Nanobody recognition of an actinomycete glyoxalase

The target is a glyoxalase from Actinomycetes, possibly one domain of the full protein: MRLHHVQVGCPRGGEDDARRFYGEGLGMVEVDKPPLLAGRGGCWFRSYADDRAGGRVVAAEIHVGVDVPATPGRRAHPALVVDHVQELEDIARRLRDLGFVVDTTERHTFPGYERFHAVDAAGNRVEVMAEAGAGRSGDR

The starting binder is a nanobody (VHH) of 115 residues: QLQLVESGGGLVQAGGSMRLSCAASRNFNIISMGWHRQAPGKQRELVAKIFGKYPYYADSVKGRFTISRDNTKNTVYLQMNSLKVEDTAVYYCAALLISDGEYYWGQGTQVTVSS

The predicted pose of the binder on its target:
Amino acid sequence: MRLHHVQVGCPRGGEDDARRFYGEGLGMVEVDKPPLLAGRGGCWFRSYADDRAGGRVVAAEIHVGVDVPATPGRRAHPALVVDHVQELEDIARRLRDLGFVVDTTERHTFPGYERFHAVDAAGNRVEVMAEAGAGRSGDR
Amino acid sequence: QLQLVESGGGLVQAGGSMRLSCAASRNFNIISMGWHRQAPGKQRELVAKIFGKYPYYADSVKGRFTISRDNTKNTVYLQMNSLKVEDTAVYYCAALLISDGEYYWGQGTQVTVSS
Repeated sequence: MRLHHVQVGCPRGGEDDARRFYGEGLGMVEVDKPPLLAGRGGCWFRSYADDRAGGRVVAAEIHVGVDVPATPGRRAHPALVVDHVQELEDIARRLRDLGFVVDTTERHTFPGYERFHAVDAAGNRVEVMAEAGAGRSGDR
Repeated sequence: QLQLVESGGGLVQAGGSMRLSCAASRNFNIISMGWHRQAPGKQRELVAKIFGKYPYYADSVKGRFTISRDNTKNTVYLQMNSLKVEDTAVYYCAALLISDGEYYWGQGTQVTVSS
């Protein structure tokens, strides 16, 4: 079993704000929706990992769909892992430069990771995390 | 600790206007701020909220109520126009925090609309 995607909501016409957050901020690549679904609004984003042969594999996928915001007490959110703590800091900086709020209150509260929470324009909470000490040599 | 302080409630005649305000006790990173209300014998219901950057309204208040937010003060306002007796309730401020994904509530302010 593996995760294929996570869907989050936005209001109709909120797609450009989603592109600012997921595209410019997170560095995800927008992909076309299937033609059958294209009339529903929304936008889809992928992140890729490289392989040794110079190919790419899909590492994460977010579907932003036109939807009504969630009920009170909503805790559901995607968490995206990045390779290095430096990449985590770079994303946080880009999000702030784009005018999004980045919250570091919980940076050190998850054992083995550093992380932040951010909120997209539609109010979807997104977690970005890196393993503590990420970027060390592979020798064990 | 986050505290929410409501103000602006009271007695008003039907057809009148009233403005509620809610201030957070200090700067927290907030996903949503808004207003719920509870009439005697009824369940608490959403009135209006700002979720992310977008406003949302209950159908019963659309066109009469306007929500706005001053991010420099962490304050949300509810402008209530064309008030009806059915708008009589305790109005609660609520805020959803980024850090824990939890709601925090004010103590409420009474709004009474007389005919």

Numbering runs sequentially along each chain and follows no antibody scheme. The site is built from target loops and strands. Val101, Val119, Ala121, Ala122 and Gly123 offer a largely nonpolar surface, Asp17 and Asp103 carry negative charge, and Arg74, Arg75 and Arg125 carry positive charge.

All three binding loops of the starting nanobody take part. In CDR1, Asn29 meets target Val101 and Asp103, while Ile31 lies against target Val119. In CDR2, Lys53 and Tyr54 engage target Asp17 and Ala121. In CDR3, Ile98 rests on the target's valines, and Asp100 and Glu102 reach target Arg75.

Each candidate is made from the incumbent, the best design so far, and compared with it. All structures and effects on binding come from a computer model's assessment of the interface, not from measurement.

The first candidate combines Ile98Val and Gly101Ala in CDR3 and ranks lower than the start. Ile98 packs against target Val101, Asp103, His117 and Val119, while Gly101 only grazes the target's arginines. Valine removes a carbon from the former contact and alanine adds one to the latter. Either could be costly, but the model cannot place the candidate with confidence.

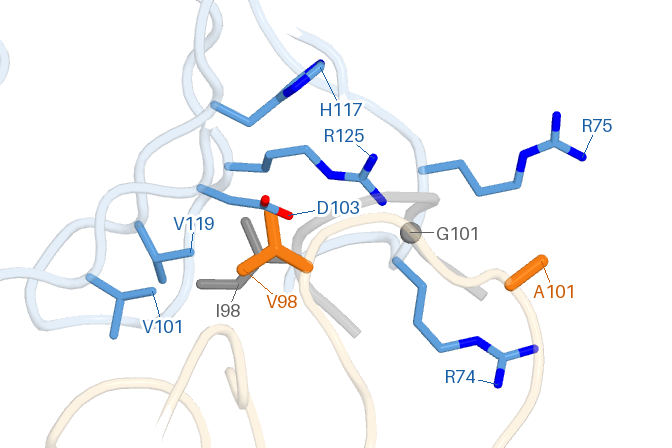
Ile98Val and Gly101Ala are shown near target Arg74, Arg75, Val101, Val119 and Arg125, with old side chains in gray, new ones in orange and target residues in blue. The close-ups each come from a single predicted structure, whose polar contacts are dashed; the text follows the consensus of the predictions, so the two can differ.

Tyr56Met, in CDR2, is expected to give a weaker binder. The tyrosine lies against target Pro69, and no reliable arrangement emerges for methionine. Aromatic rings pair well with proline, so a flexible chain may be a poor substitute for that flat face.

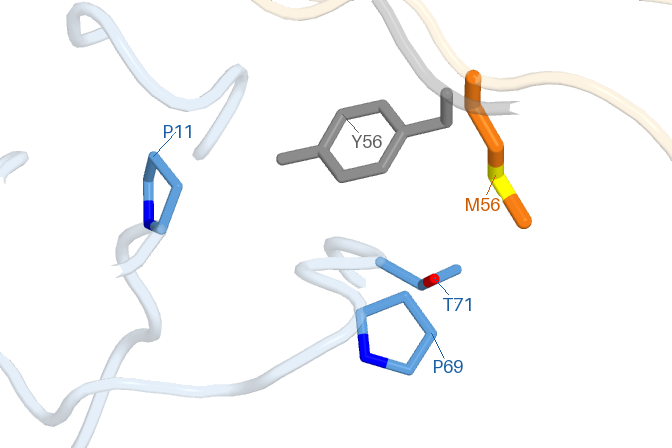
Tyr56Met is shown with target Pro11, Pro69 and Thr71.

With Gly101Gln alone, predicted binding is reduced. The glycine sits lightly beside target Arg74, Arg75 and Arg125, and the contacts of its replacement are uncertain. There may be little room for a side chain, or CDR3 may need a backbone shape that glycine adopts most easily.

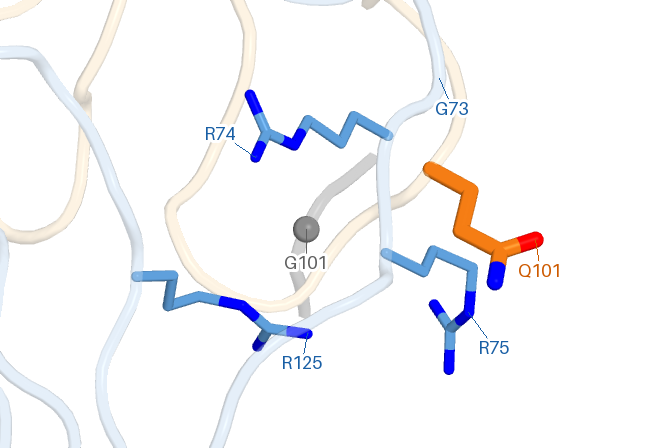
The Gly101Gln variant is laid onto the incumbent's pose beside target Gly73, Arg74, Arg75 and Arg125.

Asn29Asp in CDR1, together with Gly52Leu in CDR2, comes out behind in the prediction. Asn29 hydrogen-bonds to target Asp103, and Gly52 skims target Ala121, Ala122 and Gly123. Aspartate could bring like charges together, and leucine could crowd the target backbone. The candidate has no dependable structure, and the two effects cannot be separated.

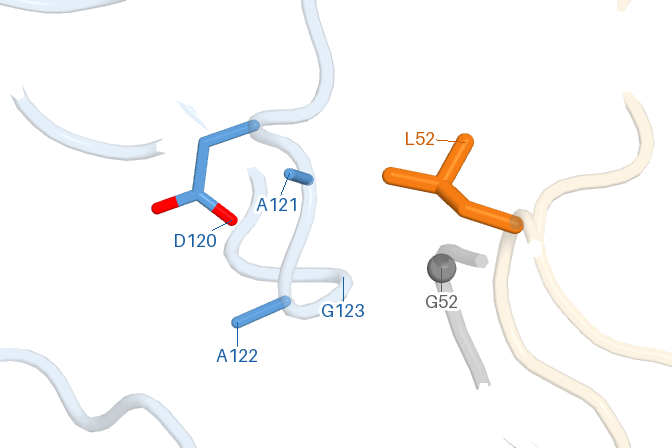
Gly52Leu is shown with the variant laid onto the incumbent's pose, near target Asp120, Ala121, Ala122 and Gly123.

The CDR3 pair Leu96Ile and Asp100Phe ranks lower. Leu96 has only marginal contact with target Arg74, whereas Asp100 makes a backbone hydrogen bond with target Arg75. The new contacts are unresolved. Removing an acid near these arginines is a plausible cost, though isoleucine, which branches close to the backbone, might also disturb the loop.

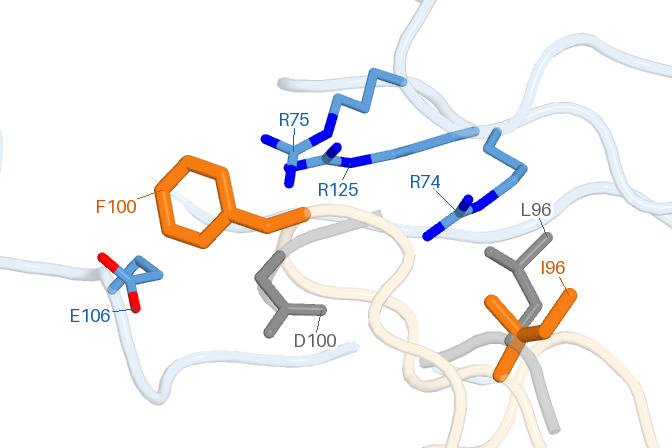
Asp100Phe and Leu96Ile are shown with target Arg74, Arg75, Glu106 and Arg125.

A candidate carrying Tyr56Asp and Glu102Trp is expected to be a weaker binder. It gives up both the CDR2 ring that rests on target Pro69 and the CDR3 carboxylate that forms a salt bridge with target Arg75. Either loss could matter, and the model offers no trustworthy picture of what replaces them.

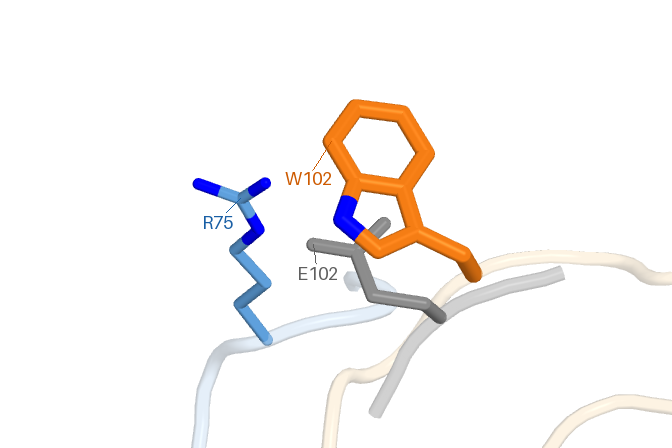
Glu102Trp is shown beside target Arg75.

Phe51Val in CDR2 and Ser99Lys in CDR3 together improve predicted binding. Position 51 brushes target Ala121, Ala122 and Gly123 before and after the change. Lys99 keeps the serine's contact with target Thr105 and adds a backbone hydrogen bond with target Arg125, while binder Tyr56 shifts from target Pro69 to Ala70. This suggests that the loops settle differently, though neither substitution can be credited alone. Both are carried forward in the new incumbent.

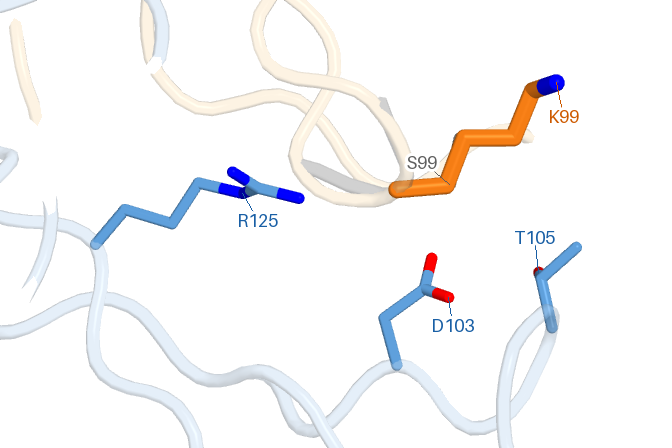
Ser99Lys is shown with target Asp103, Thr105 and Arg125.

Tyr56Leu with Asp100Gln comes out far behind in the prediction. In the incumbent, Tyr56 leans on target Ala70 and Asp100 has its backbone hydrogen bond with target Arg75. Glutamine could in principle keep a backbone bond, so the missing charge or the missing ring may be responsible. The candidate's placement is too uncertain to tell.

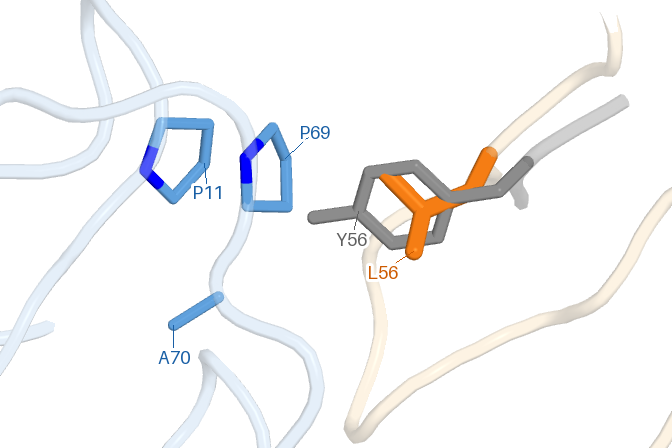
Tyr56Leu is shown with target Pro11, Pro69 and Ala70.

Predicted binding is reduced when Ile31Gln is paired with Ile98Trp. Both isoleucines cover target Val119, and Ile31 also touches target Gly123 and Arg125. No convincing bound arrangement is found for the replacements. A polar amide may suit this nonpolar patch poorly, or tryptophan may exceed the available space.

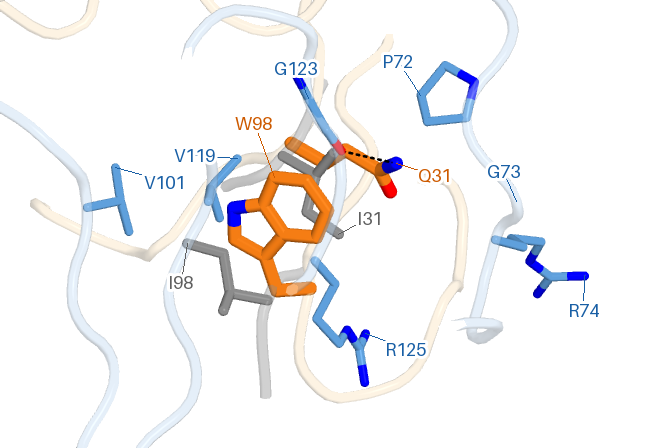
Ile98Trp and Ile31Gln are shown with target residues including Val101, Val119, Gly123 and Arg125.

The candidate with Asn29Asp and Lys99Arg ranks lower. Its contacts cannot be assigned reliably, but it alters the amide that bonds to target Asp103 and the lysine that meets target Thr105 and Arg125. Arginine preserves the positive charge, whereas aspartate introduces a negative one near a target acid. That makes Asn29Asp the likelier cause on chemical grounds, without clearing Lys99Arg.

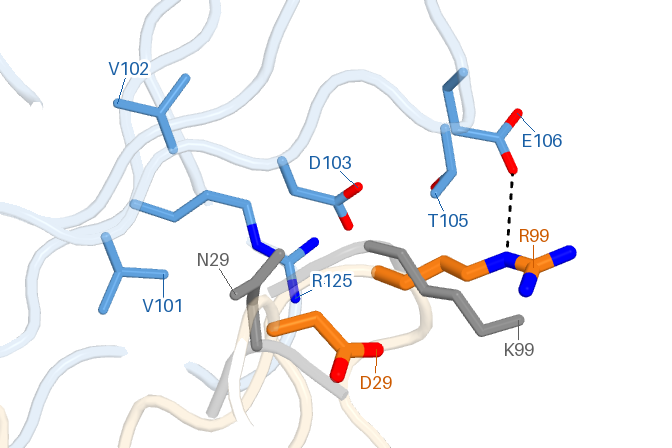
Lys99Arg and Asn29Asp are shown with target residues including Val101, Asp103, Thr105 and Arg125.

Ile98Phe, on its own, is expected to give a stronger binder. The ring retains contact with target Asp103, His117 and Val119, leaves target Val101, and packs against target Arg125, with which the backbone hydrogen bond persists. Elsewhere, binder Lys53 gains packing with target Ala121, while binder Asn29, Ile31 and Lys99 lose packing with target Asp103, Arg125 and Thr105, respectively. The broader side chain's fit against valine and arginine appears to outweigh those losses. This candidate becomes the incumbent.

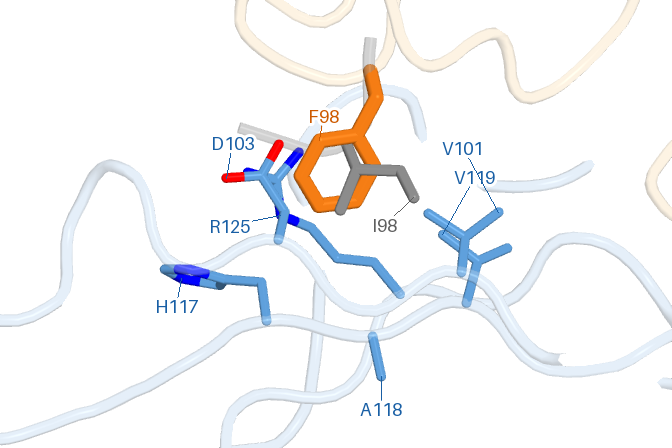
Ile98Phe is shown among target Val101, Asp103, His117, Ala118, Val119 and Arg125.

Lys53Trp combined with Phe98Leu comes out far ahead in the prediction. In CDR2, Trp53 gives up the lysine's salt bridge with target Asp17 but still packs against that residue and target Ala121, keeping the backbone-to-backbone hydrogen bond with the latter. It also reaches target Gly99 and Phe100. In CDR3, Leu98 loses target His117 but retains the phenylalanine's other contacts. Binder Asn29 regains packing with target Asp103, and binder Asp100 regains its backbone bond with target Arg75. The extra surface covered by tryptophan is an attractive explanation, although neither change is tested alone. Both pass into the incumbent.

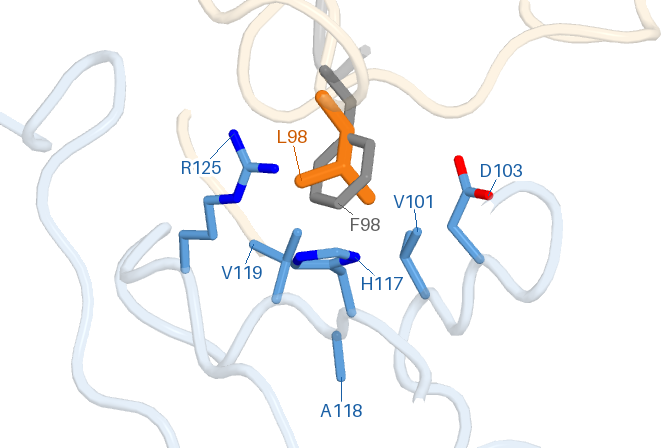
Phe98Leu is shown among target Val101, Asp103, His117, Ala118, Val119 and Arg125.

Tyr103Asp, in CDR3, leaves predicted binding essentially unchanged. The tyrosine's packing against target Arg74 gives way to a salt bridge, but binder Glu102, which pairs with that same arginine in the incumbent, loses its own. One acid seems simply to take over from another. The incumbent keeps its tyrosine.

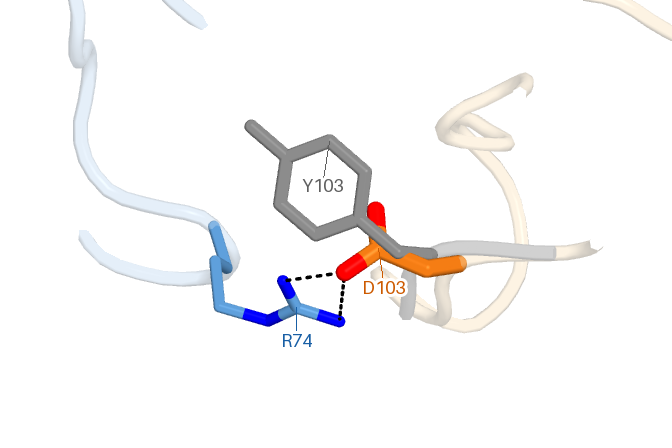
Tyr103Asp is shown beside target Arg74.

With Leu98Gly and Gly101Ser, the candidate is expected to be a far weaker binder. Leu98 covers target Asp103, Val119 and Arg125, and Gly101 by now makes a backbone hydrogen bond with target Arg74. Removing the leucine side chain probably leaves a gap and loosens CDR3, while serine may disturb the backbone at 101. The model settles on no reliable complex to support either reading.

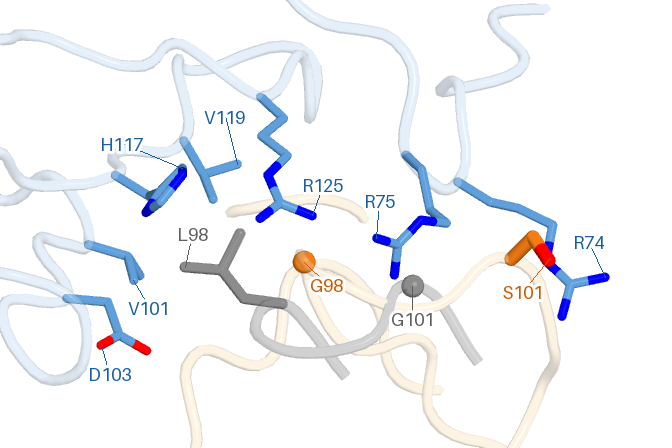
The variant with Leu98Gly and Gly101Ser is laid onto the incumbent's pose near target Arg74, Arg75, Asp103, Val119 and Arg125.

Tyr54Ile with Glu102Asp ranks far lower. In CDR2, Tyr54 packs against target Pro11, Asp17, Ala121 and Ala122 and hydrogen-bonds to that aspartate. Isoleucine, shorter and without a hydroxyl, keeps only the proline contact. Since binder Asp102 preserves the salt bridge with target Arg74, the contacts point to the tyrosine as the main loss, though the shorter acid could contribute.

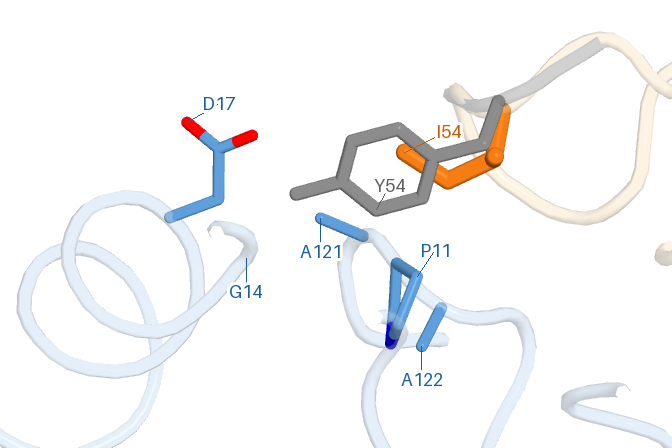
Tyr54Ile is shown with target Pro11, Gly14, Asp17, Ala121 and Ala122.

Asn29Asp by itself reduces predicted binding. Asparagine rests on target Val101 and Asp103 and hydrogen-bonds to the latter. Aspartate has nearly the same shape, but lacks the amide donor and puts a negative charge beside the target's carboxylate. Binder Leu98 picks up contact with target His117, evidently too little to compensate. The same repulsion may have affected the earlier candidates bearing this substitution.

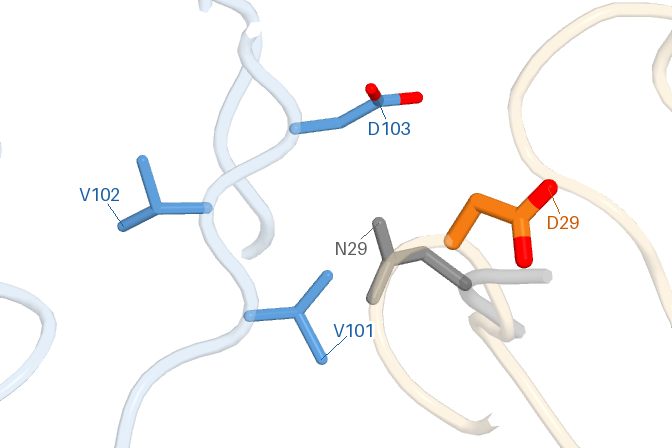
Asn29Asp is shown with target Val101, Val102 and Asp103.

The best design overall carries Phe51Val, Lys53Trp, Ile98Leu and Ser99Lys, and is predicted to bind far better than the start. Its sequence is: QLQLVESGGGLVQAGGSMRLSCAASRNFNIISMGWHRQAPGKQRELVAKIVGWYPYYADSVKGRFTISRDNTKNTVYLQMNSLKVEDTAVYYCAALLLKDGEYYWGQGTQVTVSS

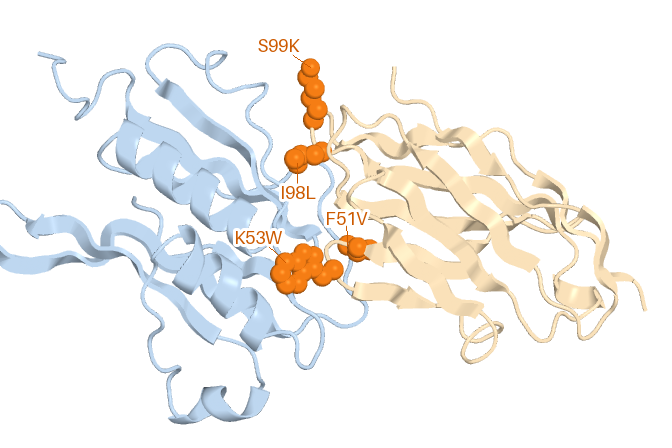
The whole final complex is shown with the target in pale blue, the binder in pale orange and the side chains that differ from the start as orange spheres.

Against this target, the predictions favor broad nonpolar packing bordered by well-matched polar groups. In the binder's CDR2, that means aromatic residues at 53 and 54, with tryptophan reaching target Gly99 and Phe100 and tyrosine bonding to target Asp17. Binder position 98 calls for a substantial hydrophobic side chain over target Val119 and Arg125. Phenylalanine outranks isoleucine there and leucine serves in the best design, whereas valine, glycine and tryptophan appear only in lower-ranked pairs. Binder Ile31 covers the same target valine, and binder Val51 and Lys99 are favored as a pair.

Around this core, the predictions favor the binder's neutral Asn29 beside target Asp103, and its acidic Asp100 and Glu102, with Gly101 between them, along target Arg74 and Arg75. Binder position 103 accepts tyrosine or aspartate, with no predicted gain from the extra acid. The clearest changes to avoid in the binder are a negative charge at 29, a larger residue at 101 and replacement of Tyr56, even though that ring is not among the final design's main contacts. Paired substitutions also argue against removing Tyr54, making position 31 polar or neutralizing the CDR3 acids.